Nanobody designs against the IS66 accessory protein TnpB

The binder covers one face of a helix and several neighbouring loops on TnpB, an IS66 family insertion sequence element accessory protein from an uncultured Sutterella species. All structures and outcomes here are computed, not measured.

Target sequence: MKFPSGNRRITLVVSPVDLRSGYRSLSAIARAALDIDVESGKEIVVFISRRRTCCKVIWCDERGSATLIRGLHVGRFESFLARAEGPSTKHFTAADLEKFLDGDPIYVKRSGLLS

Starting nanobody: QVQLVESGGGLVQAGGSLRLSCAASGNTDNIKKMGWYRQTPGSQRELVATIGGNFGTAAGNTNYVDSVKGRFTISGDNAKNTVYLQMSSLKPEDTAVYYCNLLRWVTSRGLWELYWGQGTQVTVSS

Structure prediction before any mutation:
Amino acid sequence: MKFPSGNRRITLVVSPVDLRSGYRSLSAIARAALDIDVESGKEIVVFISRRRTCCKVIWCDERGSATLIRGLHVGRFESFLARAEGPSTKHFTAADLEKFLDGDPIYVKRSGLLS
Amino acid sequence: QVQLVESGGGLVQAGGSLRLSCAASGNTDNIKKMGWYRQTPGSQRELVATIGGNFGTAAGNTNYVDSVKGRFTISGDNAKNTVYLQMSSLKPEDTAVYYCNLLRWVTSRGLWELYWGQGTQVTVSS
């Protein structure tokens, strides 16, 4: 899925959050948990549901705030190892984000790479 | 569940001071952070200050937006699960509804949850 990333830094929050939260609460979680200011317009933050069947992507530009709500009909968003305490994160490239939003694996699966 | 009760808002003249309180009740285990935000009509809710979940300690884990640095102080009392916002040298542009929030890890659900208070009005007259 094409996404208008621009020059923004892209961060996946690996630890799940309650996606009934809208932009205001998700932006506050990014600030509280990650020290990320989505309002700066320099950041894209991706949140996932516990079952990884839904994600929300939040960002800002000079005209306003935005939220993409993406649900998969089949399959789940890629899983990453979370740390035991507090939210874990992973940096995405723009290409990584586009693969992730389709429910595709970002890393090619080959022998030994799942370690 | 967590409930947040804000108090201390009101009308004050420019240059004056006000102290906001936010008391957390219910299941307050695993607090990551609490914070104060403010909102004017027609605008998004904006950060004012945050304090880490081990609040009531020295100021090493506090953070402020630039527009309030030196005028506002966030603090907490772990025994009361309460955070405070001491506002000094108030300006008309500080007029807003002030909201408290709390981020915690909910072990039984395996996810992070954010809670908001109902807000308290602060009005600074010129």

Numbering runs sequentially along each chain, without an antibody scheme. The target's helix presents Arg24, Ser25, Ala28, Ile29, Arg31, Ala32 and Ala33, and its loops include Ser15 to Arg20, Arg50, Gly86 and Pro87. Edited residues are always the binder's, in CDR3 unless noted, and the residues they touch are the target's. Each design is built on and compared with the baseline, the best design so far.

Design 1. R109L + W112Y edits an arginine that hydrogen-bonds through its backbone to the target's Arg50, and a tryptophan that bonds backbone to backbone with Pro16 and packs on Val17, Gly86 and Pro87. The result is a far poorer predicted binder. No reliable complex emerges, and the two effects cannot be separated.

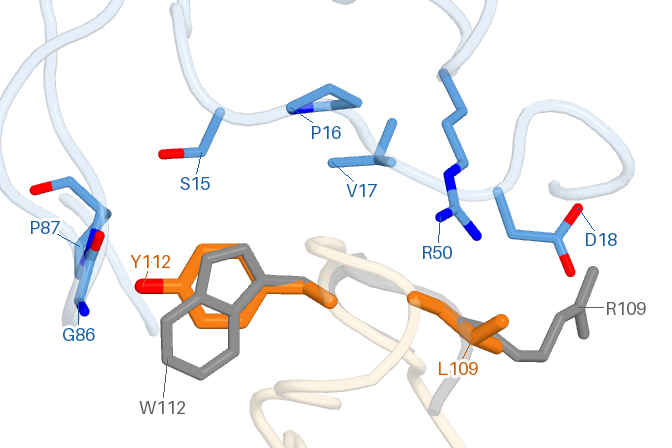
R109L + W112Y near the target's Pro16, Arg50 and Pro87, with old side chains gray, new ones orange and target residues blue. Each close-up shows one of several predicted models, with close polar atoms joined by dashes; some don't hold up in repeat predictions, and the text doesn't count them.

Design 2. K33D + W112M replaces the same tryptophan and CDR1's Lys33, which packs on Ala32 and hydrogen-bonds to its backbone. Predicted binding is about unchanged. Both hydrogen bonds go, but Asp33 still touches Ala32, Met112 lies against Val17, Ile29 and Pro87, and the binder's Trp105 reaches Gly86. The new packing may compensate.

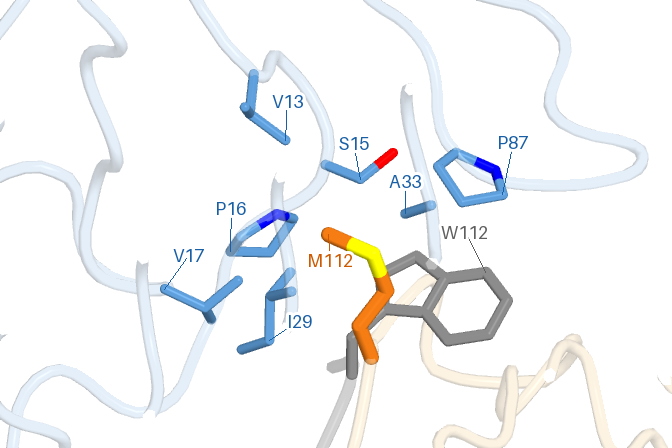
W112M with the target's Val17, Ile29 and Pro87.

Design 3. In G110D + L111F, the glycine only grazes Pro16 and Arg50, while the leucine rests on Val17 and Asp18. This is a much poorer predicted binder. Its placement is too uncertain for contacts to explain why.

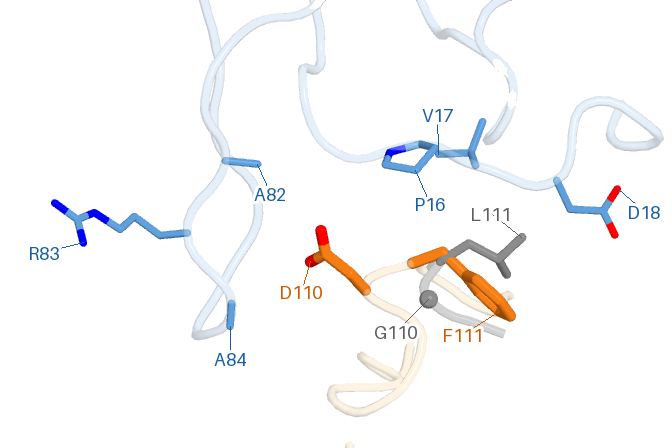
G110D + L111F near the target's Pro16, Val17 and Asp18.

Design 4. R109K + L111W alters the arginine beside Arg20 and Arg50 and the leucine on Val17 and Asp18. Again the design is a far poorer predicted binder, with no dependable binding position. Keeping a positive charge at 109 is not enough here, though the bulky tryptophan could equally be responsible.

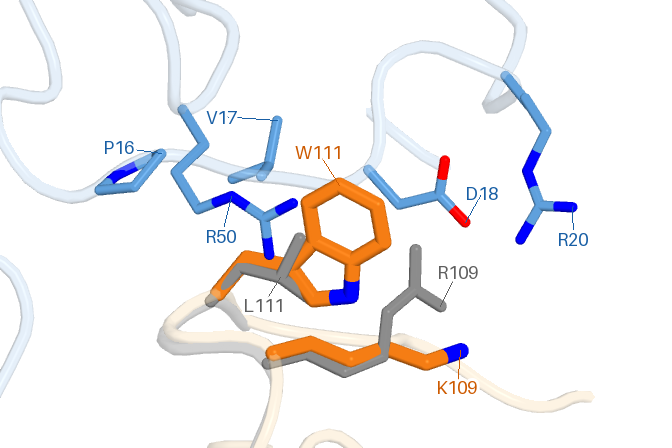
R109K + L111W near the target's Val17, Asp18, Arg20 and Arg50.

Design 5. E113H + L114T removes a glutamate close to the like-charged Asp18 and a leucine lying on Ser25 and Ile29. The design is a comparable predicted binder. His113 hydrogen-bonds to Asp18, the binder's Arg109 forms a salt bridge there, and Thr114 keeps the leucine's partners. Better charge matching may be offset by a smaller, more polar side chain on the helix.

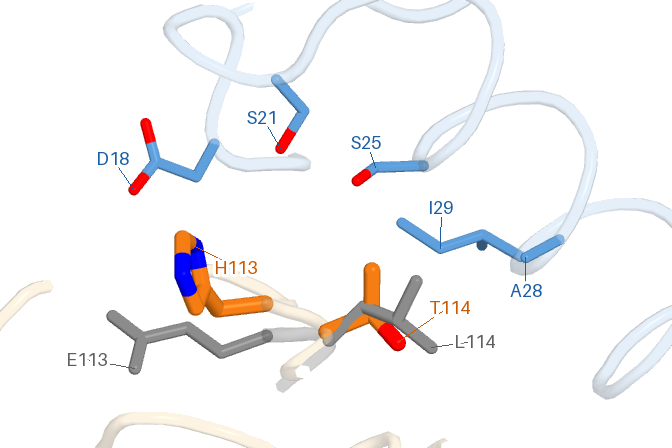
E113H + L114T with the target's Asp18, Ser25 and Ile29.

Design 6. W112M + E113G changes the tryptophan on Val17, Gly86 and Pro87 and the glutamate near Asp18. A far poorer predicted binder results, without a settled complex. Since design 2 tolerates Met112, suspicion falls on Gly113, which may make the loop too flexible.

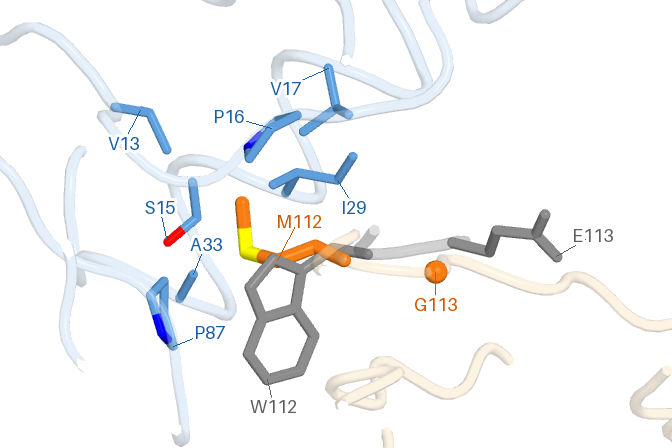
W112M + E113G near the target's Pro16, Val17 and Pro87.

Design 7. W112Y + L114I edits that tryptophan and the leucine on Ser25 and Ile29. It is a better predicted binder and becomes the baseline. Tyr112 packs on Ser15, Gly86 and Pro87, pairs its backbone with Pro16 and Asp18, and hydrogen-bonds to the Gly86 backbone. Ile114 adds Ala28, and the binder's Arg109 forms a salt bridge with Asp18. Extra hydrogen bonding and fuller helix coverage could both contribute.

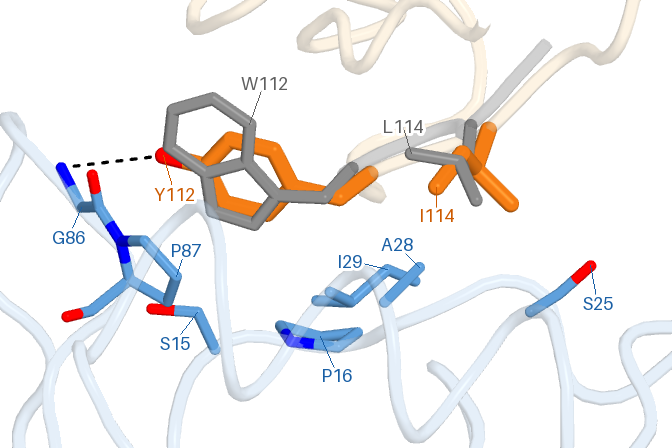
W112Y + L114I with the target's Ser15, Ala28, Ile29 and Gly86.

Design 8. K32V + K33W replaces two CDR1 lysines, the first hydrogen-bonded to the Gly86 backbone and the second resting on Ala32. The pair gives a poorer predicted binder. Trp33 spreads over Ala28, Ile29, Ala32 and Ala33, while Val32 makes no lasting contact. The added packing apparently fails to make up for losing the lysines.

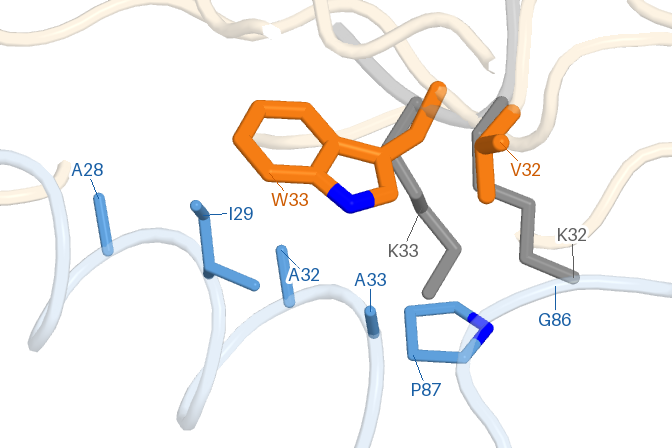
K32V + K33W with the target's Ile29, Ala32 and Gly86.

Design 9. Y112G + E113Y swaps the tyrosine between Ser15 and Pro87 and the glutamate, which now touches Asp18 and forms a salt bridge with Arg20. This design is a much poorer predicted binder and has no well-defined position. Losing the ring at 112 is a plausible cause, though Tyr113 may contribute.

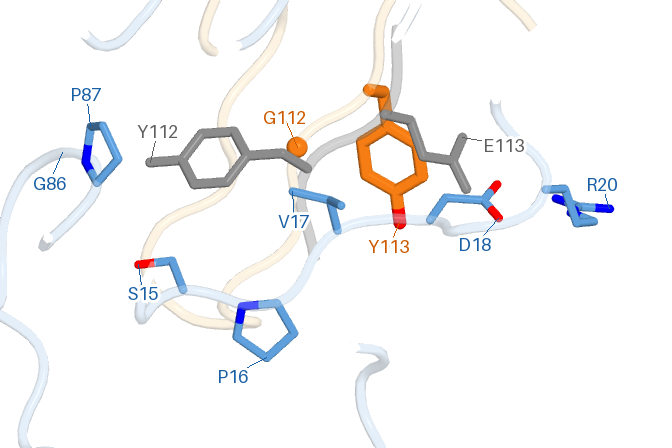
Y112G + E113Y near the target's Ser15, Asp18, Arg20 and Pro87.

Design 10. L111F alone enlarges the leucine lying along Pro16, Val17 and Asp18. It yields a far poorer predicted binder. With no trustworthy complex the reason is unclear, but this baseline does not accommodate the ring.

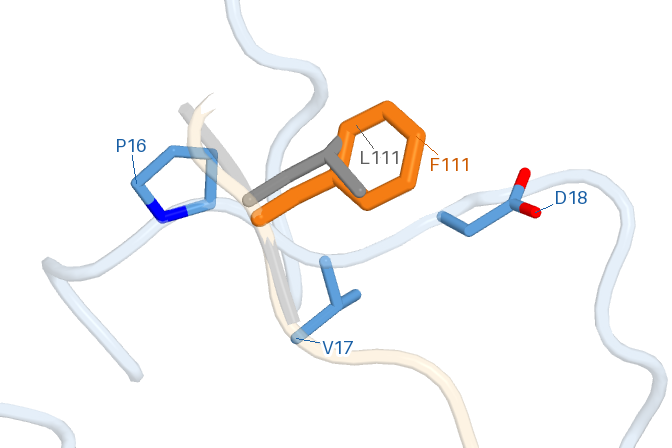
L111F with the target's Pro16, Val17 and Asp18.

Design 11. E113K reverses the charge of the glutamate that touches Asp18 and pairs with Arg20. The outcome is a better predicted binder, which becomes the baseline. Lys113 forms a salt bridge with Asp18 while sitting near the like-charged Arg20. Complementing Asp18 appears to matter more than complementing Arg20.

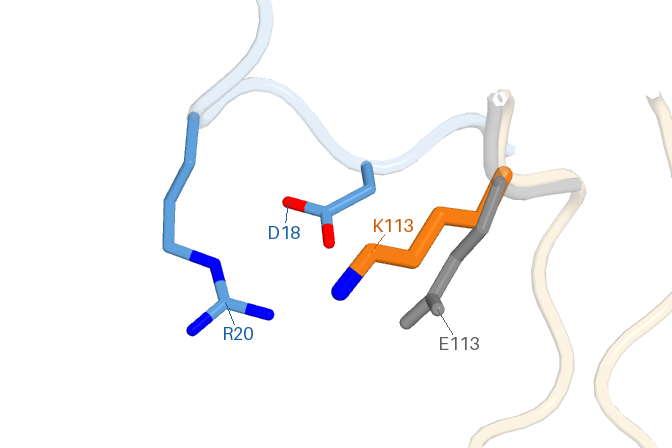
E113K with the target's Asp18 and Arg20.

Design 12. Y112G removes the side chain touching Ser15, Gly86 and Pro87. On its own, this edit makes a far poorer predicted binder that cannot be placed reliably. Glycine can still form backbone hydrogen bonds, so the likely loss is side-chain packing and loop rigidity.

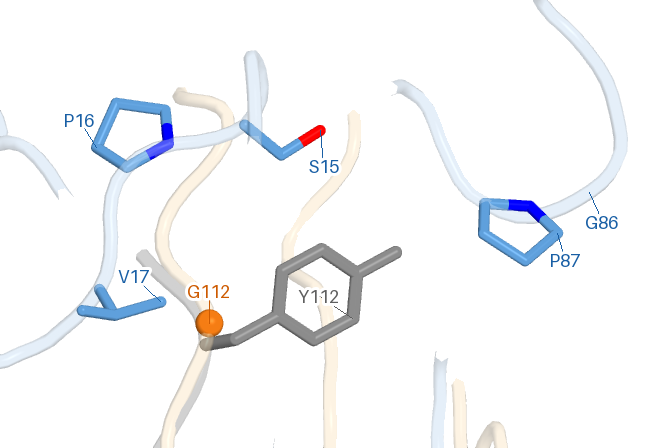
Y112G with the target's Ser15, Gly86 and Pro87.

Design 13. R109L + Y112Q replaces the same tyrosine and the arginine that bonds to Asp18 and Arg50. The design is a far poorer predicted binder, with an uncertain complex. Leucine cannot form the salt bridge, and glutamine offers less nonpolar surface than tyrosine, so either could be responsible.

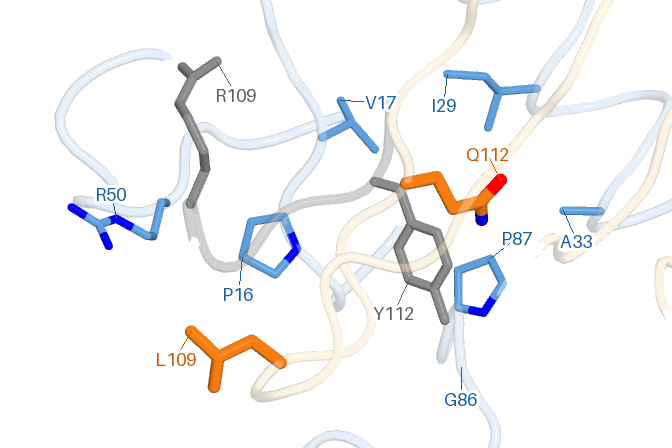
R109L + Y112Q laid onto the earlier design's pose, near the target's Pro16, Arg50 and Pro87.

Design 14. G110D gives a side chain to the glycine that skims Pro16 and Arg50. It is neither a better nor a poorer predicted binder. Asp110 forms a salt bridge with Arg50, perhaps too exposed to solvent to add much.

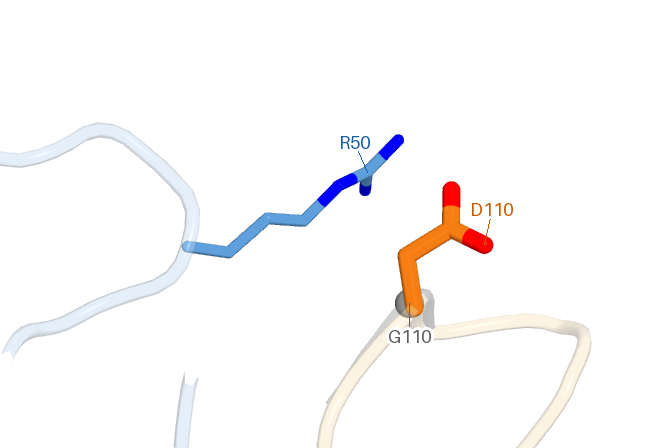
G110D with the target's Arg50.

Design 15. L111Q makes the residue on Pro16, Val17 and Asp18 polar. Predicted binding stays about level. Gln111 keeps all three partners, and the binder's Trp105 gains Pro16 while Arg109 loses its salt bridge. Position 111 seems not to require a hydrophobic side chain.

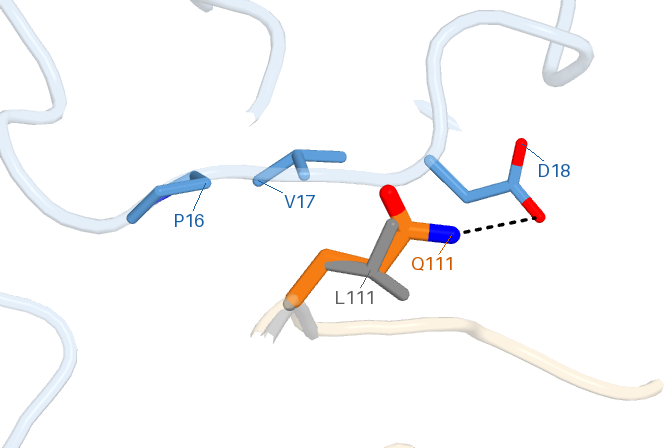
L111Q with the target's Pro16, Val17 and Asp18.

Design 16. L111K + I114P edits that leucine and the isoleucine on Ser25, Ala28 and Ile29. Together they make a much poorer predicted binder, lacking a credible complex. Proline may distort the CDR3 backbone, or lysine may add too much positive charge near the target's Arg20.

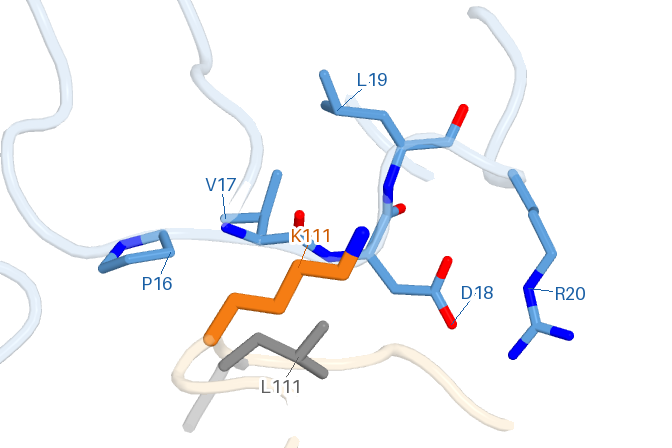
L111K laid onto the earlier design's pose, with the target's Val17, Asp18 and Arg20.

Design 17. G110E + L111F changes the glycine near Pro16 and Arg50 and the leucine along Pro16, Val17 and Asp18. This is a better predicted binder and becomes the baseline. Glu110 packs on Arg50 without a salt bridge, and Phe111 keeps the leucine's partners. The binder's Trp105 gains Pro16, and Arg109 loses its bridge to Asp18. Phenylalanine fares badly in designs 3 and 10, so Glu110, Lys113 or both may enable it here, though the contacts do not show how.

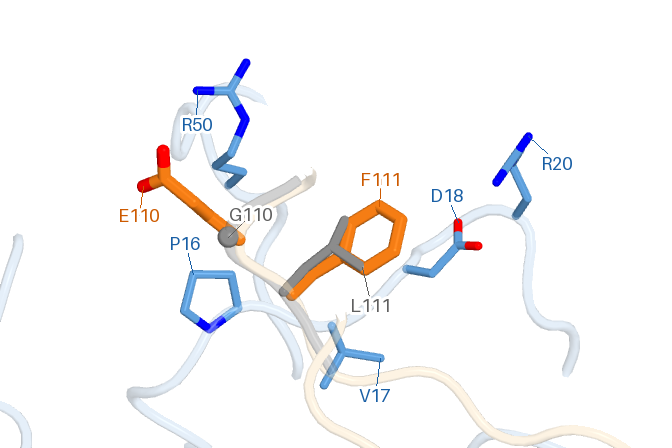
G110E + L111F with the target's Pro16, Val17, Asp18 and Arg50.

Design 17 is the best overall and a far better predicted binder than the start, with a confidently modelled interface. It carries G110E + L111F + W112Y + E113K + L114I.

Final sequence: QVQLVESGGGLVQAGGSLRLSCAASGNTDNIKKMGWYRQTPGSQRELVATIGGNFGTAAGNTNYVDSVKGRFTISGDNAKNTVYLQMSSLKPEDTAVYYCNLLRWVTSREFYKIYWGQGTQVTVSS

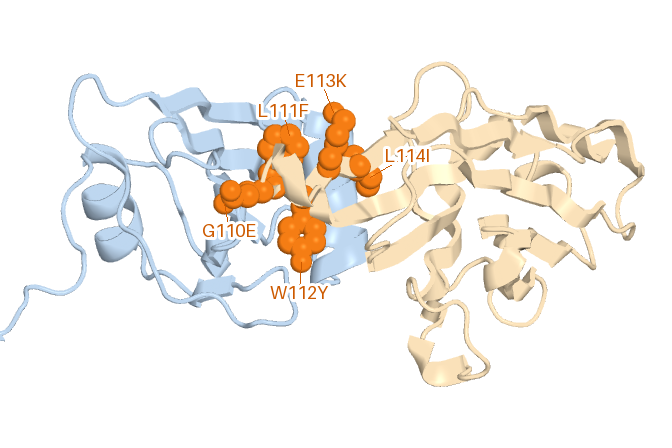
The final complex, with the target pale blue, the binder pale orange and the side chains that differ from the start as orange spheres.

Against this target, the predictions favor a CDR3 that runs along the Ser15 to Asp18 loop and continues onto the helix. Binder position 112 needs a substantial side chain against the target's Pro87, with tyrosine also hydrogen-bonding to Gly86. Position 113 favors a positive charge facing Asp18, and isoleucine at 114 suits the nonpolar Ala28 and Ile29. Position 110 accepts an acid beside Arg50. At 111, leucine and glutamine are tolerated, while phenylalanine is favored only in the company of Glu110 and Lys113. The binder's Tyr37, Leu103 and Trp116 also cover the helix but remain untested.

The predictions argue against glycine at 112 and, less certainly because the edits come in pairs, against glycine at 113, proline at 114, or replacing Arg109 or both CDR1 lysines. A new salt bridge or broader packing does not by itself ensure better predicted binding.